# Mutations in a minibinder against UPF0102 protein rosag_40260

The binder covers a surface of UPF0102 protein rosag_40260, from Gemmatimonadota, formed by one face of a helix, neighbouring strands and a loop rich in proline, alanine and glycine. Nonpolar side chains lie there among several arginines. The structures and binding changes described here are all computed, and none comes from a laboratory measurement.

Target sequence: MSTAPRPSAARREPGREPGRKSDRRQAVGVLGERVAARWLERGGWEILARRFRSGHRDLDLVARLGTLVAFVEVKARRGLAFGDPIEAVRWRKQRELVRSANVWIDRHGRAGDAYRFDVVGVVLPPAQAGAGEGPAVRVRHVADAFQVPSRA

Starting binder, 94 residues: MADIPVVRAFPADDDDDDVLYLLEFPNGSFAILLASGGRLGIFFARPSDDDDDPNTLVARPRELPGISAEEFRAALRYDAERDTFEIPESLVER

Predicted complex (target, then binder):
């Protein structure tokens, strides 16, 4: 009876212990990144990369609007509100993100592009958000969340 | 152009109580579907009437009439080329 096709990305092993907090955050993070990407595309952005691997901290999204390239950090959670201020990116994380951005620019950058760091917050509904009034999906895009250091 | 009116579904959750899906429609729109307790709620990506901030989206739930979570999961078809699931678009239209 269990002969249904198996998706390579969504299939779970039988008997796997579900519901660990870190596992849920990984799944929410992946979904949040896809939501953020779709929201940005609706705003006219082109998604240039997802989960860009630099050897440093991965970049969640790299997006272009005209000559502007944004390195986008996605903060996703399930709940009723955004939680911590979505524009907050801790100083140590900023340094790692700048290193990753420089790798991307060295490999893919175009003359005349400007660069910026943005944050997109995504709130996904909790359980039991079915019919009627309840929590909503919320997306907030914070432009220029911290400045890219000048290369001089 | 091929006329395959499908919706791509990206499931994300390993919680036995519910599953979130990102539904991507052929016209570029999207929605979040929550399958919980045998019921489905869908959140279409559109601005709230009370929200005029262009950098913010608030999508409110609508019940998806006429289909249970079990029926929805049974309608999923795996697309090996995209490594994702597909369903007929008509299944989620209202």
């Amino acid at each position: 009876m269990s002969t249904a096709p198996r998706p390579s990305a969504a299939r779970r092993e039988p008997g796997r212990e579900p519901g660990r907090k870190s596992d849920r955050r990984q799944a929410v993070g992946v979904l949040g990144e896809r939501v953020a990407a779709r929201w940005l595309e609706r705003g006219g952005w082109e998604i240039l990369a997802r989960r860009f691997r630099s050897g440093h901290r991965d970049l969640d999204l790299v997006a272009r609007l005209g000559t502007l390239v944004a390195f986008v950090e996605v903060k996703a959670r399930r709940g009723l509100a955004f939680g911590d201020p979505i524009e907050a990116v801790r100083w140590r994380k900023q340094r790692e993100l700048v290193r990753s951005a420089n790798v991307w620019i060295d490999r893919h950058g175009r003359a005349g592009d400007a660069y910026r760091f943005d944050v997109v917050g995504v709130v996904l509904p909790p359980a039991q958000a079915g019919a009627g009034e309840g929590p909503a999906v919320r997306v907030r895009h914070v432009a220029d969340a911290f400045q890219v250091p000048s290369r001089a | 152009m091929a006329d395959i009116p499908v919706v791509r579904a990206f499931p994300a959750d390993d919680d036995d109580d519910d599953v979130l899906y990102l539904l991507e429609f052929p016209n570029g729109s999207f929605a979040i579907l929550l399958a919980s307790g045998g019921r489905l709620g869908i959140f279409f990506a559109r601005p709230s009437d009370d929200d005029d901030d262009p950098n913010t989206l608030v999508a409110r739930p609508r019940e998806l009439p006429g289909i249970s979570a079990e029926e929805f999961r049974a309608a999923l078809r795996y697309d090996a080329e995209r490594d994702t699931f597909e369903i007929p678009e008509s299944l989620v239209e209202r």

At the start, binder L20, L22, F30 and I32 lie against a nonpolar patch that includes target L31, V35, L124, P125 and V137, while the binder's fifth strand pairs with the target backbone. Each mutant is made from, and compared with, the best design so far, called the incumbent.

## D to P at position 15, V to M at position 58, A to I at position 59

Modeling suggests that with these mutations the binder loses much of its affinity. In the incumbent, binder D15 grazes target R24, V58 rests on target R138, and A59 forms a backbone hydrogen bond with target V137. The mutant has no reliable pose. Larger side chains may disturb the strand pairing, but the loop proline could also be responsible.

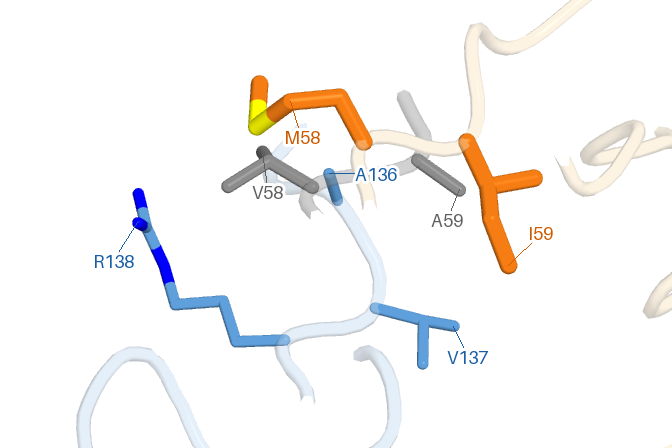
V to M at position 58 and A to I at position 59 near target A136, V137 and R138, with old side chains gray, new ones orange and target residues blue. Dashes in these pictures mark polar contacts in a single prediction; the description keeps to bonds found in a majority of the models.

## P to I at position 11

If isoleucine is introduced here, the predicted verdict is improved binding. Binder P11, in the first strand, has no lasting target contact, whereas I11 forms a backbone hydrogen bond with target Q26. Proline lacks an amide hydrogen and fits strands poorly, so its removal plausibly permits this pairing. The pose also shifts: binder Y78 and F85 settle against target R24, Y78 adds a hydrogen bond to it, and binder A12 leaves target A27. This mutant becomes the incumbent.

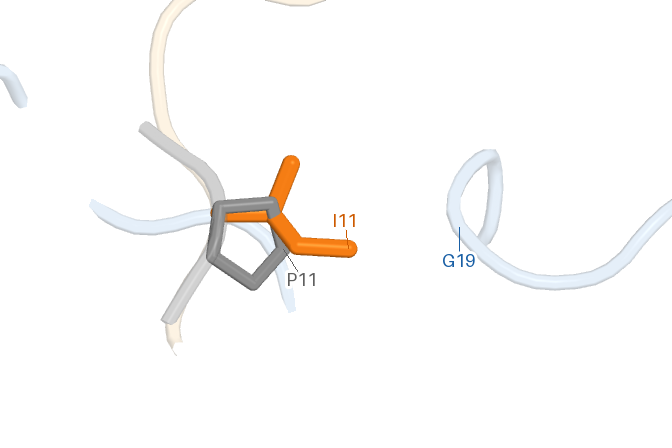
P to I at position 11 near target G19, with the old binder laid onto the new pose.

## T to D at position 56

For this mutation, the computed call is much weaker binding than the incumbent's. Binder T56, in the fifth strand, only brushes target W39, V139 and R140. D56 gains a salt bridge with target R140, and the pose shifts. Aspartate favors strands less than threonine does, which may cost more than the charge pair returns.

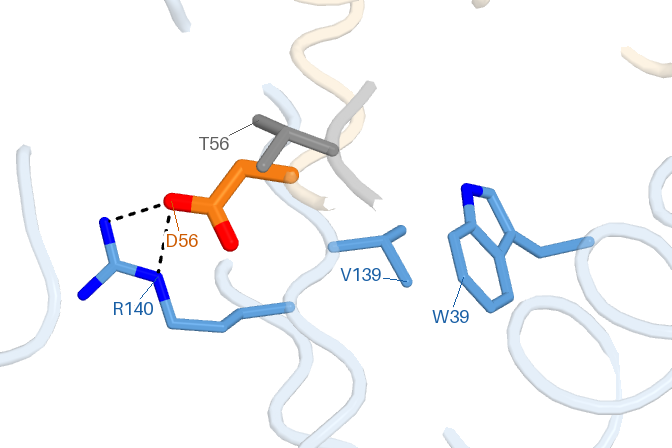
T to D at position 56, with target W39, V139 and R140.

## F to L at position 25

According to the model, this mutation probably leaves the binder holding the target far less tightly. Binder F25 sits in a loop without persistent target contact, yet the leucine mutant cannot be placed with confidence. The contacts do not explain this, though the ring may support the binder's own fold.

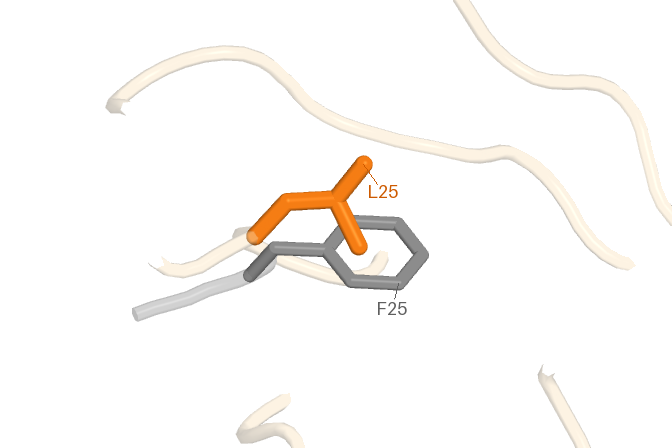
F to L at position 25, laid onto the earlier design's pose, with no target residue close enough to draw.

## R to V at position 73

Modeling suggests a large loss of affinity upon this mutation. Binder R73, in the first helix, has only a glancing contact with target R20, and the mutant has no dependable pose. So slight a contact explains little, but valine is a poor helix former and might unsettle the binder.

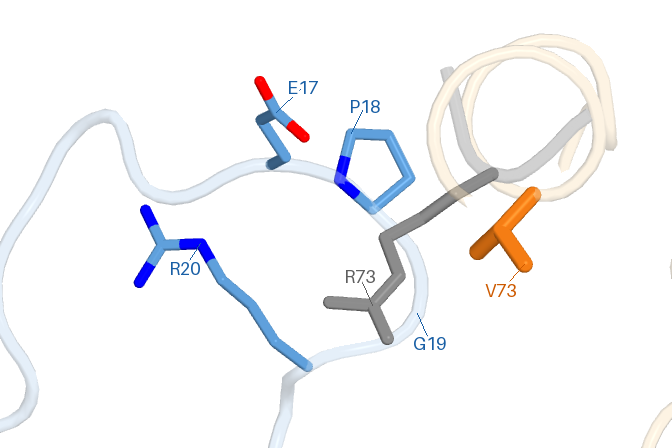
R to V at position 73, laid onto the earlier design's pose, with target E17, P18, G19 and R20.

## E to N at position 24, I to Y at position 32, Y to W at position 78

If these mutations are introduced together, the predicted verdict is severe impairment. Binder E24 forms salt bridges with target R34 and R38, I32 nestles against target V35, L124, P125 and V137, and binder Y78 hydrogen bonds to target R24. No convincing pose remains. Losing the charge, crowding the nonpolar patch or losing the hydroxyl could each be the cause.

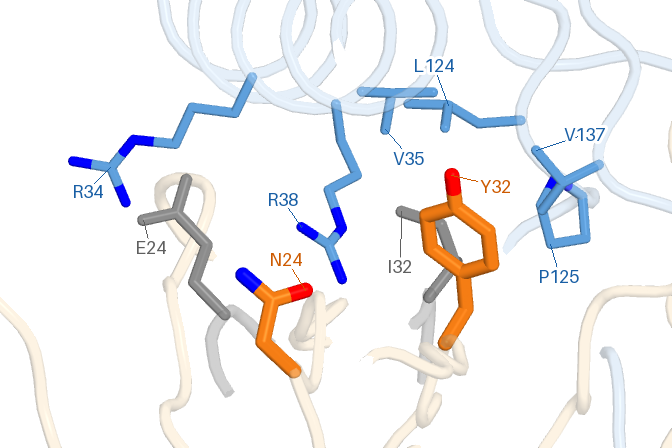
I to Y at position 32 and E to N at position 24, with target R34, V35, R38, L124, P125 and V137.

## F to Y at position 30, A to R at position 45, N to H at position 55

The computed call for this mutant is greatly weakened binding. Binder F30 lies on target V35 and R38, A45 skims target R42, and N55 pairs through its backbone with target H141. The mutant's placement is uncertain. A hydroxyl may be unwelcome beside target V35, and the new arginine may repel target R42, but neither effect is isolated.

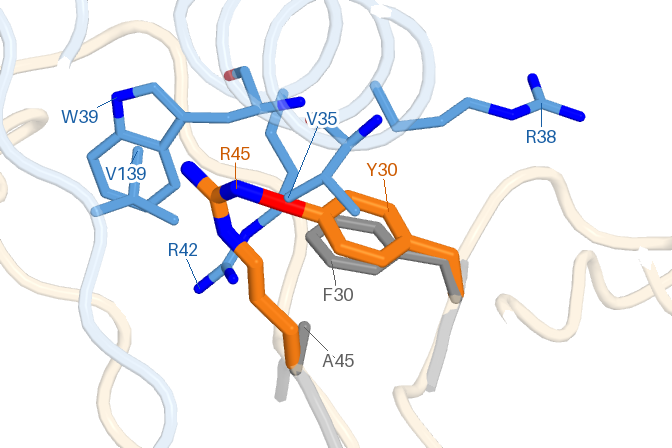
F to Y at position 30 and A to R at position 45, laid onto the earlier design's pose, with target V35, R38, W39, R42 and V139.

## F to M at position 10, S to T at position 36, A to R at position 45

These mutations probably leave the modeled binder attached far less tightly. Binder F10 rests on target R34, while S36 lightly touches target Q128 and A129. No trustworthy pose emerges. Methionine gives up a flat ring suited to lying against arginine, although the mutant also repeats the positive charge near target R42, so the cause stays open.

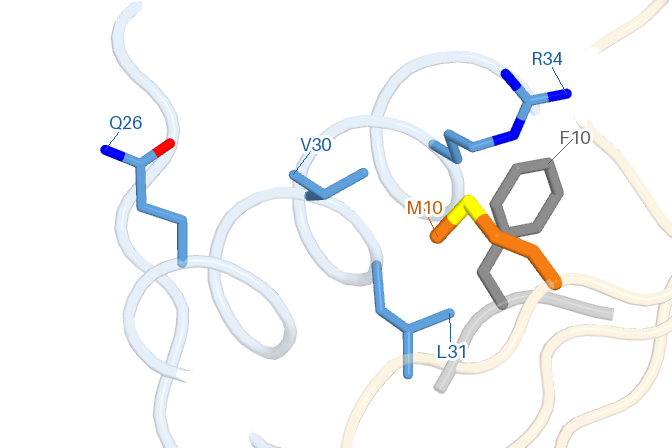
F to M at position 10, with target Q26, V30, L31 and R34.

## L to V at position 57

Modeling suggests that this mutation costs the binder much of its affinity. Binder L57 lies against target W39 and V139 and forms a backbone hydrogen bond with V139. With valine, the model finds no settled pose. Valine suits strands, so the likelier problem is that its shorter side chain cannot fill the space beside the tryptophan.

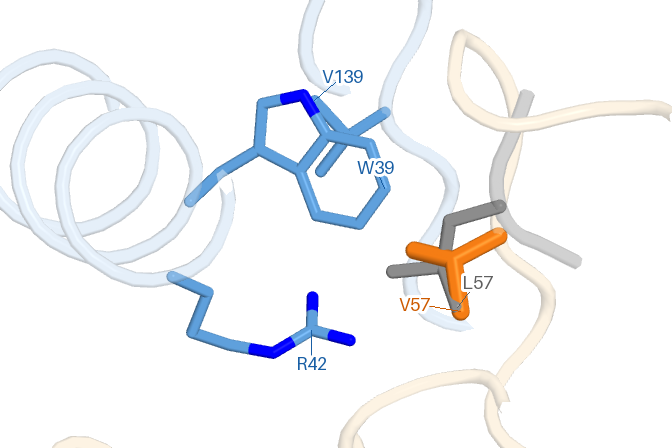
L to V at position 57, with target W39, R42 and V139.

## F to Y at position 10, I to Y at position 32, R to M at position 60

If these mutations are made, binding is predicted to be badly impaired. Binder F10 and I32 hold their contacts with target R34 and the nonpolar patch, and R60 just reaches target A136. The mutant lacks a reliable pose. Tyrosine at position 32 again accompanies a large loss, consistent with crowding, but again it is not tested alone.

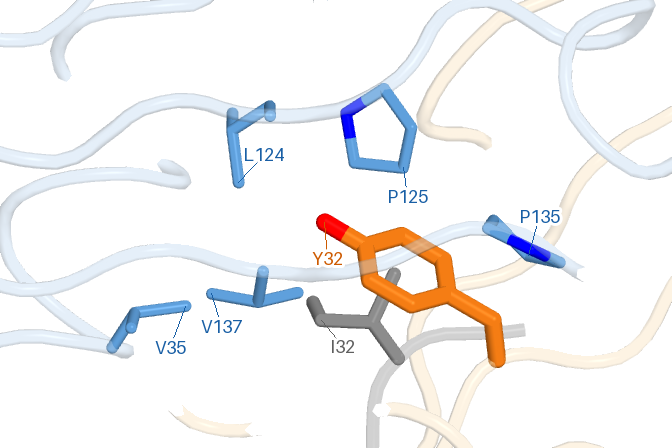
I to Y at position 32, with target V35, L124, P125, P135 and V137.

## E to K at position 24

Here the computed call is binding far weaker than the incumbent's. Binder E24 pairs with target R34 and R38, and the lysine mutant has no credible pose. Lysine removes that attraction, as asparagine does, and probably adds repulsion from the arginines.

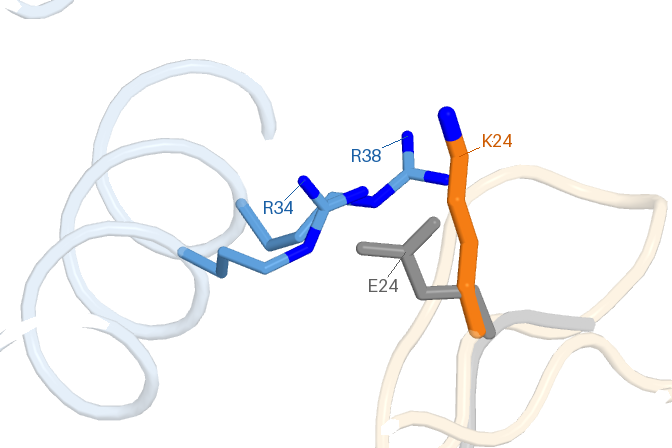
E to K at position 24, laid onto the earlier design's pose, with target R34 and R38.

## I to H at position 11, A to V at position 45, D to S at position 83

The prediction is that these mutations probably loosen binding greatly. Binder I11 pairs with the backbone of target Q26, while A45 and D83 graze target R42 and R24, respectively. No pose is well supported. Histidine can make the same backbone bond, so the loss may reflect its side chain or either accompanying mutation.

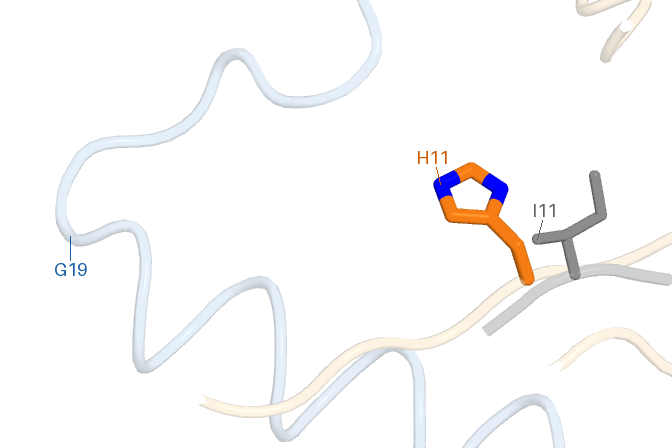
I to H at position 11, near target G19.

## P to A at position 61

Modeling suggests that the binder's affinity falls steeply upon this mutation. Binder P61 brushes target G132, E133 and P135, and the alanine mutant cannot be positioned reliably. Such light contacts suggest that proline matters more for stiffening the loop after the pairing strand.

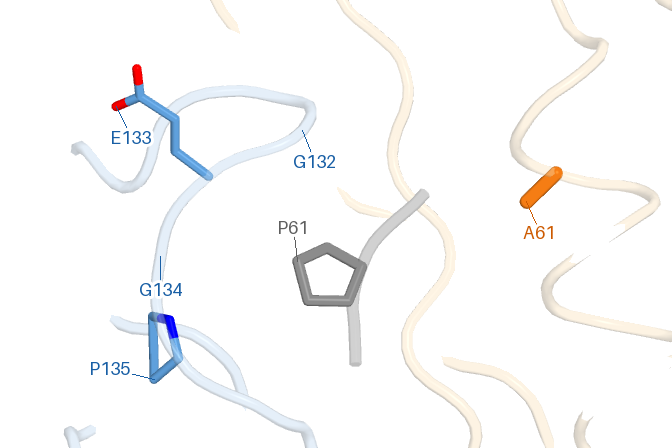
P to A at position 61, laid onto the earlier design's pose, with target G132, E133, G134 and P135.

## D to Y at position 14

If tyrosine is introduced here, the predicted verdict is impaired binding. Binder D14, in a loop, has no stable target contact, whereas Y14 lies against target V28 and R78. The added packing does not account for the decline, but losing a negative charge near an arginine-rich surface might.

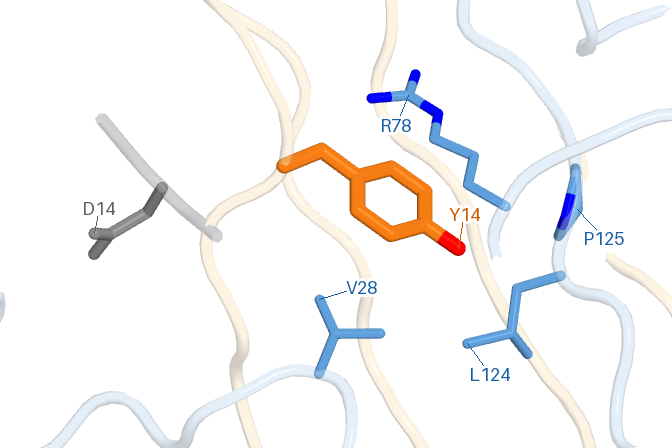
D to Y at position 14, with the old binder laid onto the new pose and target V28, R78, L124 and P125 drawn.

## R to H at position 46

The computed call for this mutation is weakened binding. Arginine and histidine at this binder loop position both make only marginal contact with target R42, so the contacts leave the difference unexplained.

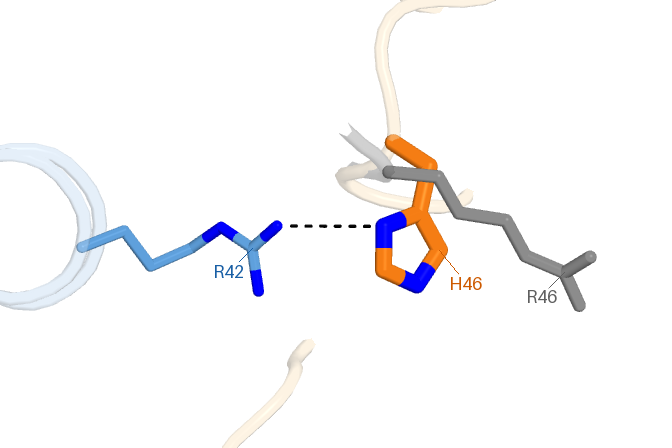
R to H at position 46, beside target R42.

## R to N at position 39, P to E at position 47, F to Q at position 85

In the model, these mutations probably leave binding far looser. Binder R39 and P47 skim target G130 and R42, respectively, and F85 rests on target R24. The mutant has no dependable pose. Losing the aromatic ring or the loop's rigidity could contribute, but the effects cannot be separated.

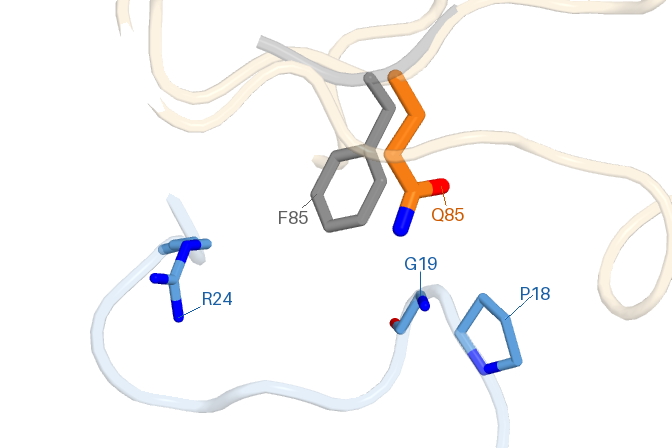
F to Q at position 85, laid onto the earlier design's pose, with target P18, G19 and R24.

## G to P at position 28, S to D at position 29, F to Y at position 43

Modeling suggests that with these mutations the binder gains affinity. Binder G28 only grazes target R38, whereas P28 sits against target E41 and R42. Binder S29 has no lasting contact, while D29 comes lightly against target R38 and R42. Binder Y43 keeps the phenylalanine's contacts with target P125, A136 and V137.

Elsewhere, the backbone of binder F25 gains a hydrogen bond to target R38, and binder E24 loses its salt bridge to that residue. Binder D18 trades packing on target A127 for a hydrogen bond to the backbone of target Q128. A stiffer, more acidic loop may suit the arginine-bearing helix, but no single mutation can be credited. This mutant becomes the incumbent.

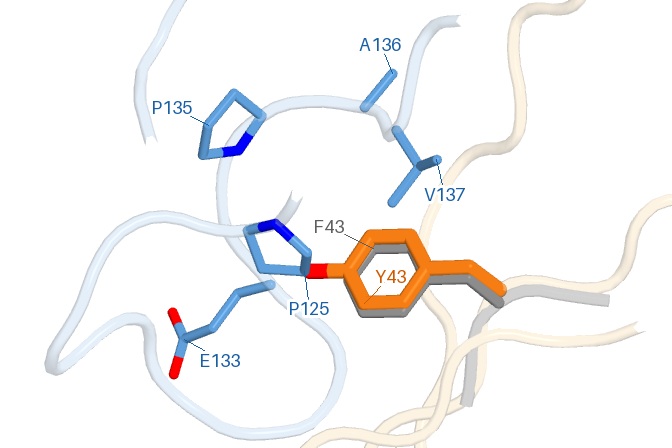
F to Y at position 43, with target P125, E133, P135, A136 and V137.

## The resulting design

The best design carries P to I at position 11, G to P at position 28, S to D at position 29 and F to Y at position 43. Its modeled interface is confident, and its predicted binding is far better than that of the starting binder.

Final sequence: MADIPVVRAFIADDDDDDVLYLLEFPNPDFAILLASGGRLGIYFARPSDDDDDPNTLVARPRELPGISAEEFRAALRYDAERDTFEIPESLVER

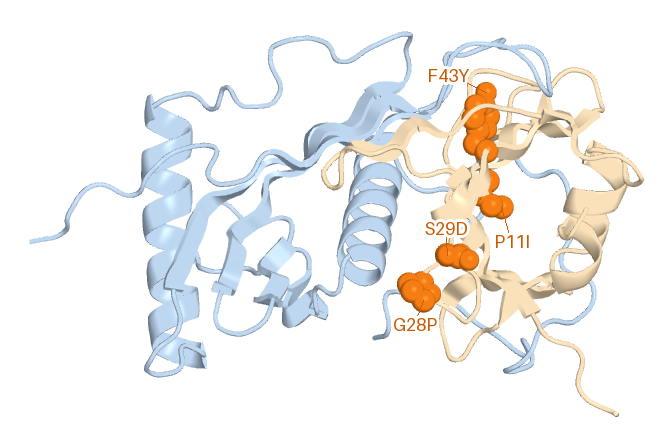
The whole final complex, with the target pale blue, the binder pale orange and the side chains that differ from the start as orange spheres.

## What the target wants from a binder

The predictions favor a nonpolar center flanked by backbone pairing. Binder L20, L22, F30, I32 and Y43 cover the patch around target L31, V35, L124, P125 and V137, and position 57 appears to need leucine's reach toward target W39. On one flank, binder positions 55, 57 and 59 pair with target H141, V139 and V137. On the other, isoleucine is favored over proline at position 11, pairing with target Q26.

The target's arginines are met by aromatic rings, acids and backbone hydrogen bonds. Binder F10 lies on target R34 and binder Y78 on target R24, while binder D18, D50 and D83 form salt bridges with target R78, R42 and R24, respectively. The predictions also favor P28, D29 and Y43 as a set, and keeping binder F25, R46, P61 and R73, whose value their side-chain contacts do not fully explain.

They weigh against lysine at position 24, valine at position 57 and, less certainly, tyrosine at position 32 and arginine at position 45. A new contact is not enough in itself: aspartate at position 56 and tyrosine at position 14 each make one, and both are predicted to weaken binding.